A nanobody against a Marinifilum fibronectin type-III domain protein

A tyrosine on one strand of the target offers a binder both an aromatic ring to lean on and a backbone to hydrogen-bond with. The target is a fibronectin type-III domain-containing protein from Marinifilum, and the binder is a nanobody. All structures and outcomes here are computed, not measured, and real binding may differ.

Target sequence: MKNHWTIISKYMLLILMVCNFSSCDNDDTKELEVEIILNKVSYLEFYDSERYQFSWDVESEEHHDFKYSLLLGTTGDNLEVKAKNLEQKYYDVKELEVGTTYYWQVEVIHRGITKKSHISVYKVYDVNDNSLR

Starting nanobody: QVQLVESGGRLVQTGGSLRLSCAASGDTDGIDNMGWFRQAPGKEREFVAAILWSNGTTYYADSVAGRFTISRDNAKNTVALQMNSLKPEDTAIYYCAALVEVLLNPYKRYWGQGTQVTVSS

Folding the sequences together gives this model.
Amino acid sequence: MKNHWTIISKYMLLILMVCNFSSCDNDDTKELEVEIILNKVSYLEFYDSERYQFSWDVESEEHHDFKYSLLLGTTGDNLEVKAKNLEQKYYDVKELEVGTTYYWQVEVIHRGITKKSHISVYKVYDVNDNSLR
Amino acid sequence: QVQLVESGGRLVQTGGSLRLSCAASGDTDGIDNMGWFRQAPGKEREFVAAILWSNGTTYYADSVAGRFTISRDNAKNTVALQMNSLKPEDTAIYYCAALVEVLLNPYKRYWGQGTQVTVSS
Repeated sequence: MKNHWTIISKYMLLILMVCNFSSCDNDDTKELEVEIILNKVSYLEFYDSERYQFSWDVESEEHHDFKYSLLLGTTGDNLEVKAKNLEQKYYDVKELEVGTTYYWQVEVIHRGITKKSHISVYKVYDVNDNSLR
Repeated sequence: QVQLVESGGRLVQTGGSLRLSCAASGDTDGIDNMGWFRQAPGKEREFVAAILWSNGTTYYADSVAGRFTISRDNAKNTVALQMNSLKPEDTAIYYCAALVEVLLNPYKRYWGQGTQVTVSS
């Protein structure tokens, strides 16, 4: 048991020394220094279809050409990529099921380094029951 | 409750231009988007254009894309539709519409009474 601890300690020390003297692997473990702000989902009915705009903002000390991915799912622990390689800070989803609660998240990407936002929730309501004419 | 009042509909010649305006009043704090629909006699109401209130993203029906421009003035709670290169098939009653977030995050749609646009040949 002490031999396992001593071996682990030696590897941990070696890893720290490599990171301290080189920029090679430290950049792979860095998190992007951004704040991701998820906006209210907007509902639009036009053409012969409905659209839901998911939008976000990104605050960063440095200006970068970020790429984005939108993740969407019906449970909070199983979000799937809905759109990727986005250059705009929004994406229109054409079809969502009325009465369903959706969970969504944005991933910001720069030079292979990524950061995920918190997960936000959107429940799809039937607006036709509340329409005035 | 939100009230929508359209203005600017009139008779114009083919190839002409016209600007519609719509003012929203009442409980306007929850406006998500505003836009325009139109209905020609004997036809179903169809979407024309919409603009998101938060970020200004615009949407257009294919039949009007490139000819019509929607814009907004959030301070005045107004939306405008600039209509260029008008055709006889653009003849319709144009309705302003707003989608407004109400209590507990449901949306409610409001309609204006409409303004007549007539495009003569």

Numbering is sequential along each chain, with no antibody scheme. The tyrosine is target Tyr43, approached by the nanobody's CDR1 and CDR3 loops, while CDR2 covers target Leu44, Phe46 and Gln53. Swaps carry forward only when they produce a new running best.

The first step swaps binder Tyr59 to Leu in CDR2 and scores far below the start. Tyrosine rests against target Leu44, Phe46 and Asp92 and hydrogen-bonds to Gln53 and Asp92. Leucine has neither ring nor hydroxyl, and the variant cannot be placed reliably.

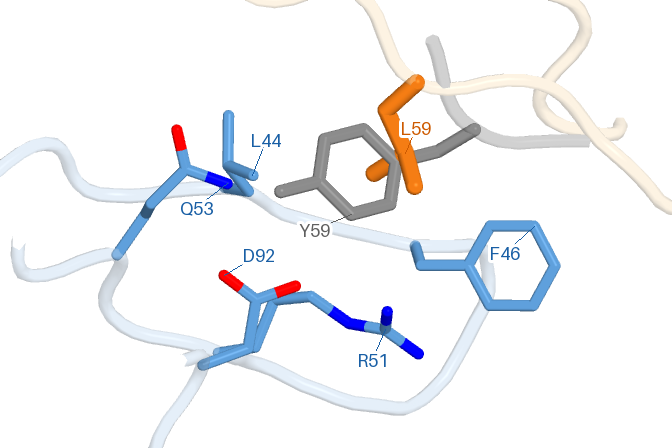
Tyr59 to Leu, with the old side chain gray, the new one orange, and target residues including Leu44, Phe46, Gln53 and Asp92 blue. In every panel, a dashed line is a polar contact in that particular model; the text counts only contacts that most of the models share.

Asp32 to Glu in CDR1, together with Tyr59 to Gly, is predicted to bind far worse. Aspartate hydrogen-bonds to target Ser42 and the Tyr43 backbone. Glutamate may overreach, and glycine removes the tyrosine side chain altogether, but no dependable complex emerges.

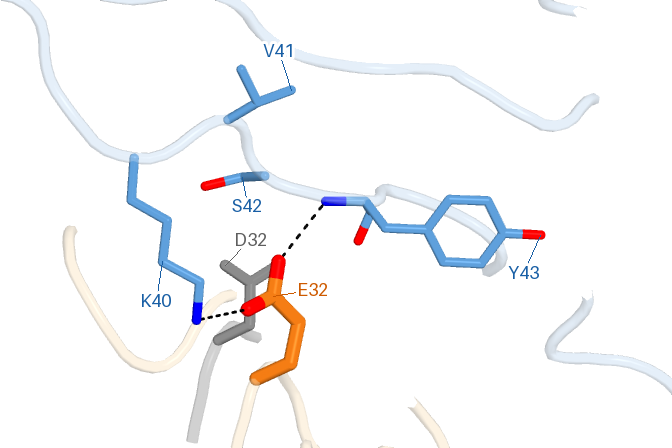
Asp32 to Glu beside target Lys40, Ser42 and Tyr43.

With Leu99 to Ile and Glu101 to Gln in CDR3, the design scores far above the start and becomes the running best. Isoleucine lies against target Tyr43 as leucine did, while glutamine gives up a salt bridge to target Lys40 and only grazes it. These contacts do not explain the gain, and neither swap is tested alone.

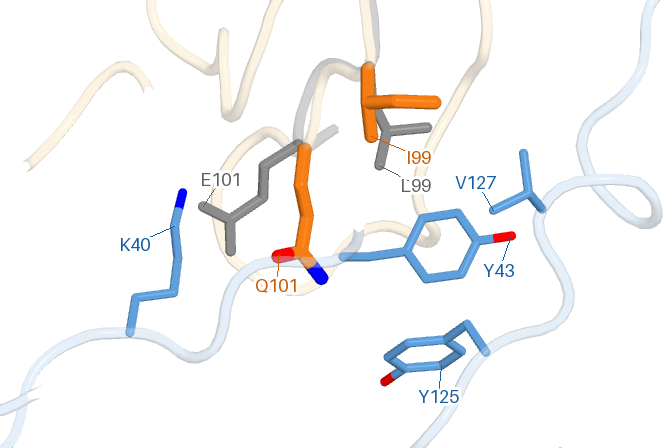
Leu99 to Ile and Glu101 to Gln near target Lys40, Tyr43 and Tyr125.

Pro106 to Glu in CDR3 scores far below the running best. Proline sits against target Tyr125, which glutamate hardly reaches. Binder Gln101 and Asn105 gain contacts, but the loss of proline's rigid, nonpolar ring probably matters more.

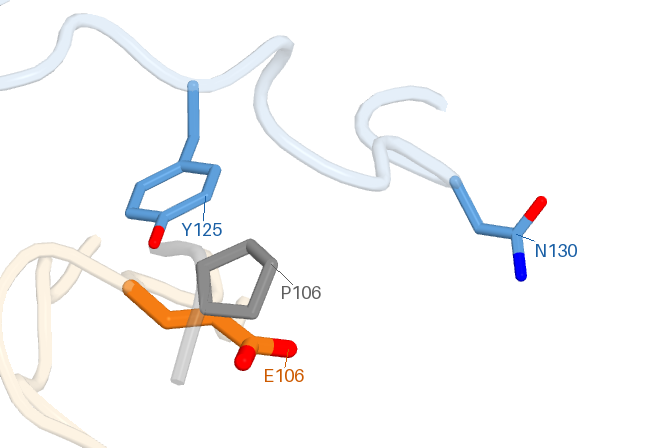
Pro106 to Glu with target Tyr125 and Asn130.

Pairing Asn33 to Tyr in CDR1 with Tyr107 to Ile in CDR3 makes predicted binding far worse. Position 33 shifts its hydrogen bond along the target backbone from Tyr43 to Glu45. Isoleucine still meets target Tyr43 but loses Val127 and the bond to the Val41 backbone. Binder Asp32 and Thr57 also lose hydrogen bonds, suggesting a wider disturbance.

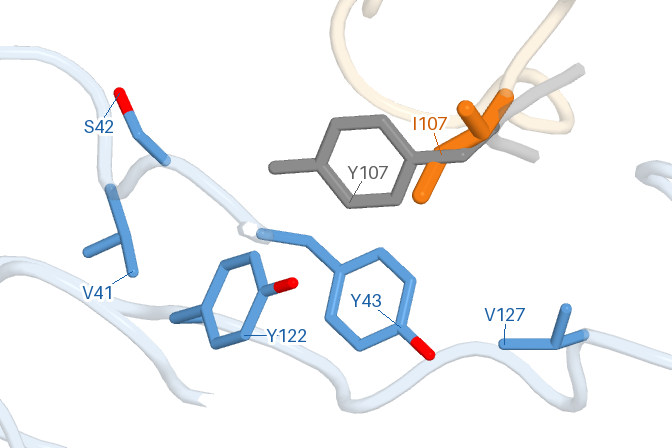
Tyr107 to Ile among target Val41, Tyr43 and Val127.

Tyr59 to Phe, on its own, scores far below the running best. The binding mode becomes uncertain although only a hydroxyl is removed, which suggests that its bonds to target Gln53 and Asp92 help anchor CDR2.

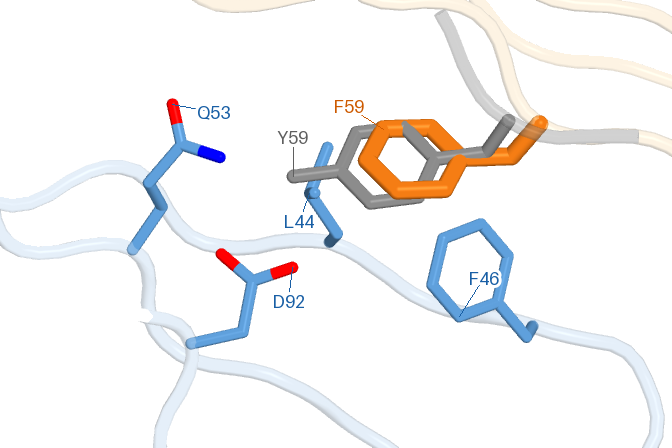
Tyr59 to Phe with target Leu44, Phe46, Gln53 and Asp92.

The next step, Asn55 to Pro in CDR2 with Tyr107 to Pro, is predicted to bind worse. Pro55 lacks the amide that bonded to target Gln53. Pro107 stays against target Tyr43 and Val127 and exchanges the Val41 bond for a backbone bond with Asn128. Either the lost polar groups or stiffer loops could be responsible.

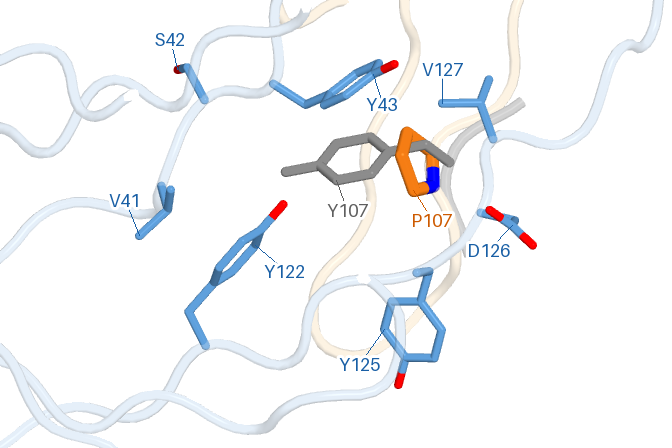
Tyr107 to Pro near target Val41, Tyr43 and Val127.

Ala50 to Tyr and Asn55 to Ser, both in CDR2, score far below the running best. Alanine merely brushes target Leu44, whereas tyrosine covers Leu44, Glu45 and Phe46 and bonds to the Glu45 backbone. Serine keeps the bond to target Gln53. The richer contacts leave the loss unexplained, though the large ring may crowd the interface.

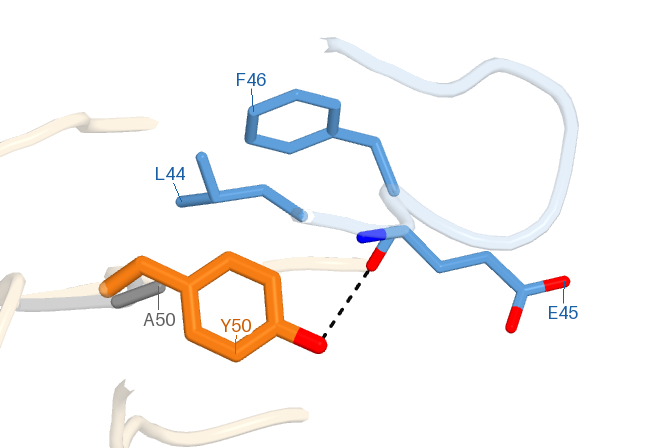
Ala50 to Tyr beside target Leu44, Glu45 and Phe46.

Asp29 to Ser in CDR1, with Leu104 to Gly and Asn105 to Ser in CDR3, is predicted to bind better, and all three swaps are kept. None of these positions has much target contact before or after, so the effect may be indirect, perhaps through loop shape. Binder framework residue Glu44 gains a hydrogen bond to target Tyr47, but that bond also appears in losing variants.

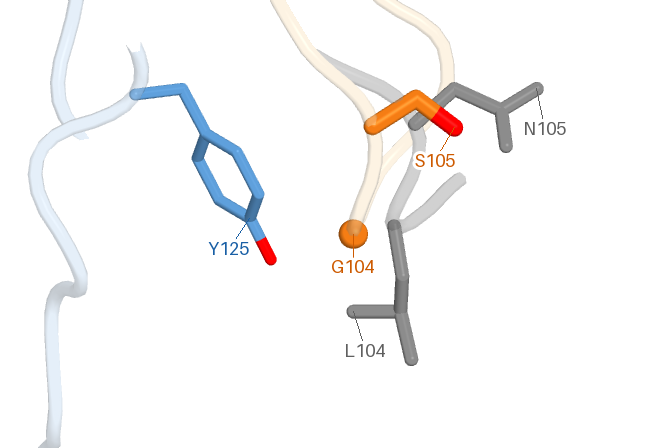
Leu104 to Gly and Asn105 to Ser near target Tyr125.

Combining Asp32 to Tyr with Asn55 to Ser gives far worse predicted binding. In the running best, Asp32 now forms a salt bridge with target Lys40 alongside its hydrogen bonds, a role that a bulky neutral ring is unlikely to fill. The variant has no trustworthy placement, and the serine's share is unknown.

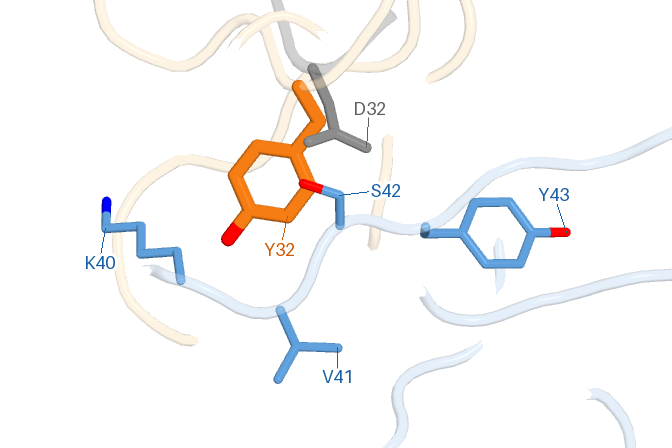
Asp32 to Tyr with target Lys40, Ser42 and Tyr43.

A step joining Leu52 to Phe in CDR2 with Lys108 to Arg and Arg109 to Gln in CDR3 scores far below the running best. Leu52 fits against target Ser42, Leu44 and Gln53, Lys108 touches target Asn130, and Arg109 forms salt bridges with target Glu45 and Asp129. The new complex is unresolved; added bulk at 52 and lost charge at 109 are both plausible causes.

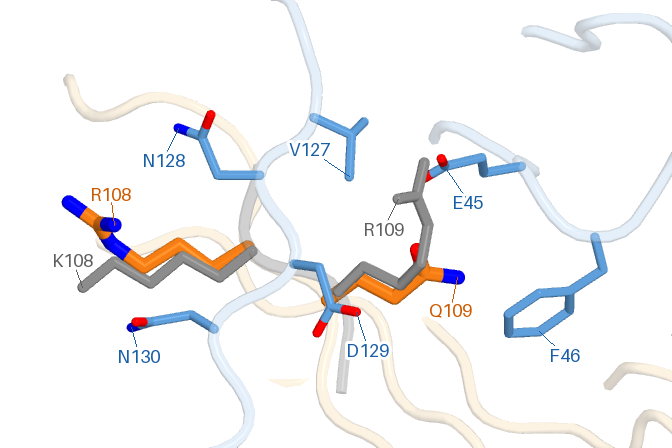
Arg109 to Gln and Lys108 to Arg near target Glu45, Asp129 and Asn130.

Predicted binding is far worse with Asn33 to Ser and Pro106 to Ile. Asparagine bonds to the backbone of target Tyr43 and leans on Leu44, while the proline now only skims the target. Serine may be too short, or isoleucine may reshape CDR3, but the modelled arrangement is too uncertain to say.

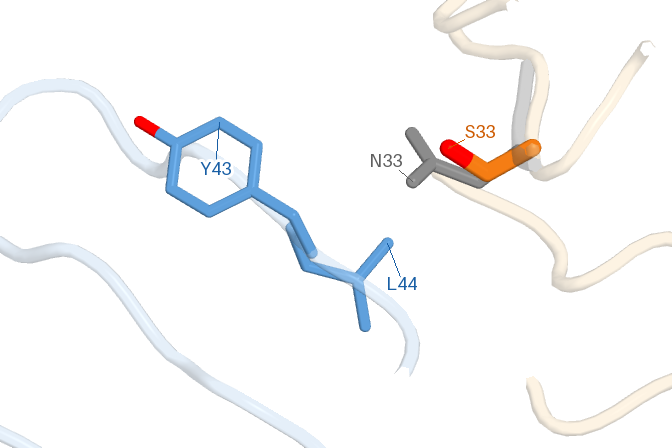
Asn33 to Ser beside target Tyr43 and Leu44.

Leu52 to Val scores above the running best and replaces it. Valine keeps contact with target Ser42 and Leu44 but withdraws from Gln53, and binder Arg45 no longer sits near the like-charged target Arg133. The smaller nonpolar side chain may let CDR2 seat more comfortably.

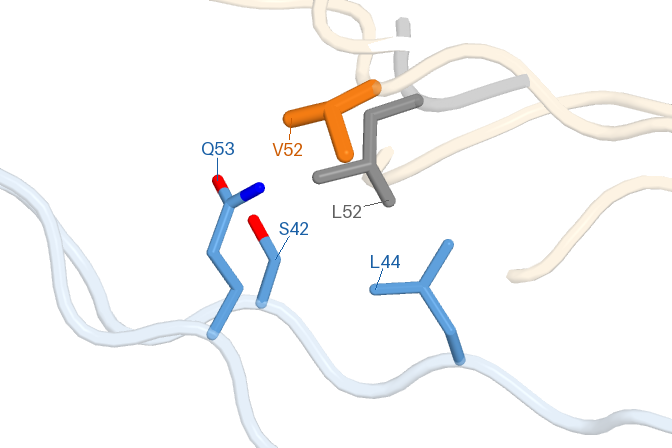
Leu52 to Val with target Ser42, Leu44 and Gln53.

Together, Asp32 to Ser, Val52 to Gln and Tyr59 to Gln are predicted to bind far worse. The swaps remove the charge facing target Lys40, the nonpolar contact with Leu44 and the ring on Phe46. No convincing complex forms, and any of them could contribute.

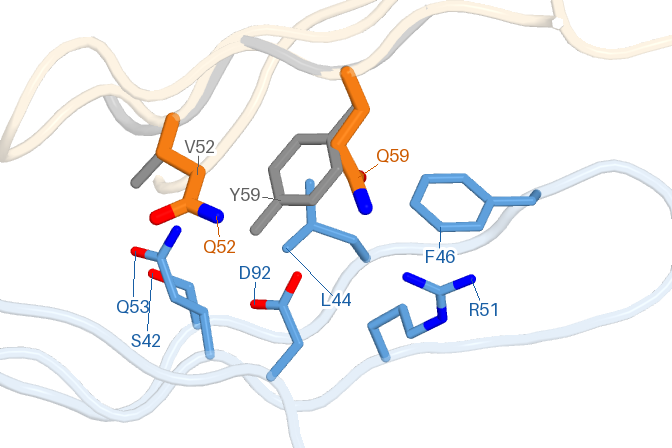
Tyr59 to Gln and Val52 to Gln, overlaid on the earlier design's pose, near target Leu44, Phe46, Gln53 and Asp92.

Ser105 to Ile with Lys108 to Trp scores below the running best. Position 105 remains at the fringe of target Tyr125, and tryptophan meets target Asn128 more fully than lysine did. However, binder Asp32 and Gln101 lose their links to target Lys40, and binder Arg109 its salt bridge to target Asp129, which may outweigh the added packing.

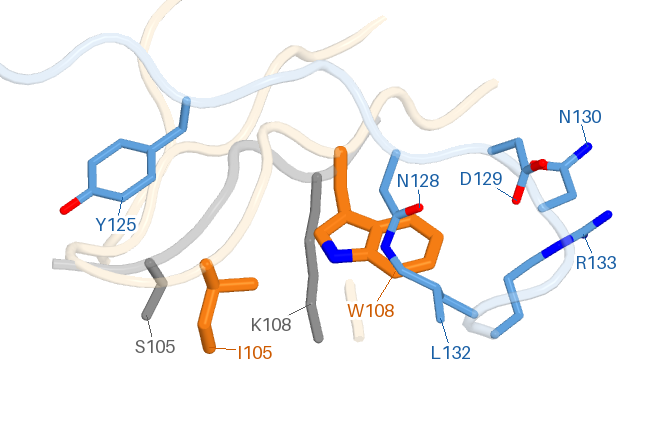
Lys108 to Trp and Ser105 to Ile near target Tyr125, Asn128 and Asp129.

Swapping Asn55 to Gln, Tyr59 to Phe and Tyr107 to Met puts the design far below the running best. Glutamine leaves target Gln53 for Ser55 and the Trp56 backbone. Phenylalanine stays on target Leu44 and Phe46 without tyrosine's hydrogen bonds. Methionine keeps the backbone pairing that Tyr107 now has with target Asp126 and Asn128, but loses target Tyr122 and Tyr125. Judging from its earlier test, Phe59 alone could suffice for the drop.

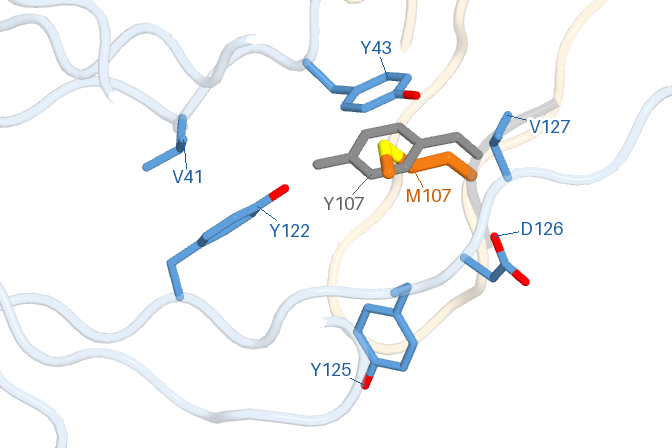
Tyr107 to Met among target Tyr43, Tyr122, Tyr125 and Val127.

A CDR2 carrying Ala50 to Asn, Val52 to Asp and Asn55 to Ser is predicted to bind far worse. Its position on the target is unclear. One likely cost is putting a charge where valine lay against the nonpolar target Leu44.

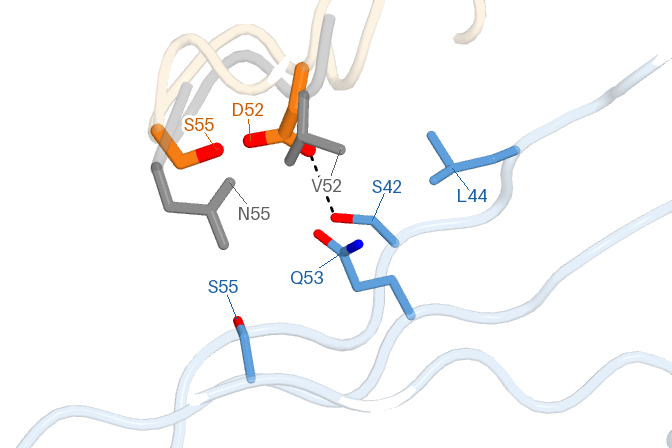
Val52 to Asp and Asn55 to Ser near target Ser42, Leu44 and Gln53.

Arg109 to Glu scores far below the running best. Contact with target Val127 survives, but the salt bridges to target Glu45 and Asp129 vanish and a negative charge now sits near Glu45. This acidic patch appears to need a positive partner.

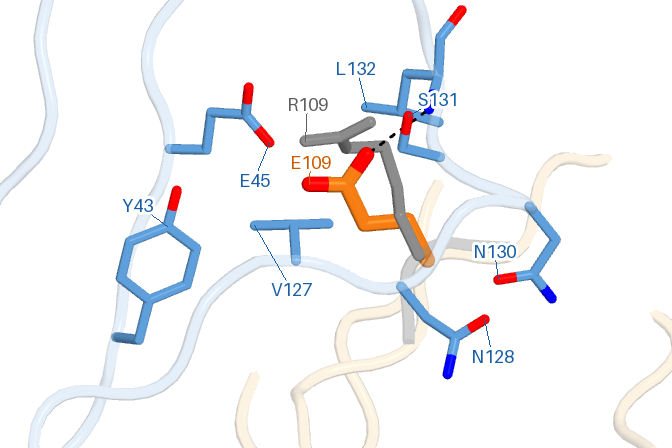
Arg109 to Glu with target Glu45, Val127 and Asn128.

The best design overall carries Asp29 to Ser, Leu52 to Val, Leu99 to Ile, Glu101 to Gln, Leu104 to Gly and Asn105 to Ser. It is predicted to bind far better than the start, with a confidently modelled interface.

Final nanobody: QVQLVESGGRLVQTGGSLRLSCAASGDTSGIDNMGWFRQAPGKEREFVAAIVWSNGTTYYADSVAGRFTISRDNAKNTVALQMNSLKPEDTAIYYCAAIVQVLGSPYKRYWGQGTQVTVSS

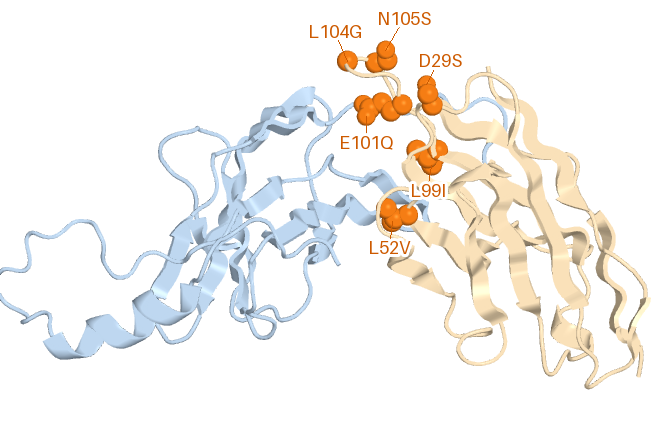
The whole final complex, with the target pale blue, the binder pale orange and side chains that differ from the start as orange spheres.

The predictions favor a binder that combines close packing with well-placed polar groups. Single swaps give the clearest evidence: Tyr59 with its hydroxyl toward target Gln53 and Asp92, positive Arg109 at target Glu45 and Asp129, compact Val52 against target Leu44, and proline over glutamate at 106. Combined swaps more tentatively support Asp32 and Asn33 along target residues 40 to 44, Asn55 at target Gln53, and Ile99 and Tyr107 on target Tyr43, along with neutral Gln101 and small residues at 29, 50, 104 and 105.

The predictions argue against losing the hydroxyl at 59 or reversing the charge at 109, and probably against bulk or charge at 52. Extra contacts from larger side chains do not by themselves improve predicted binding at this site.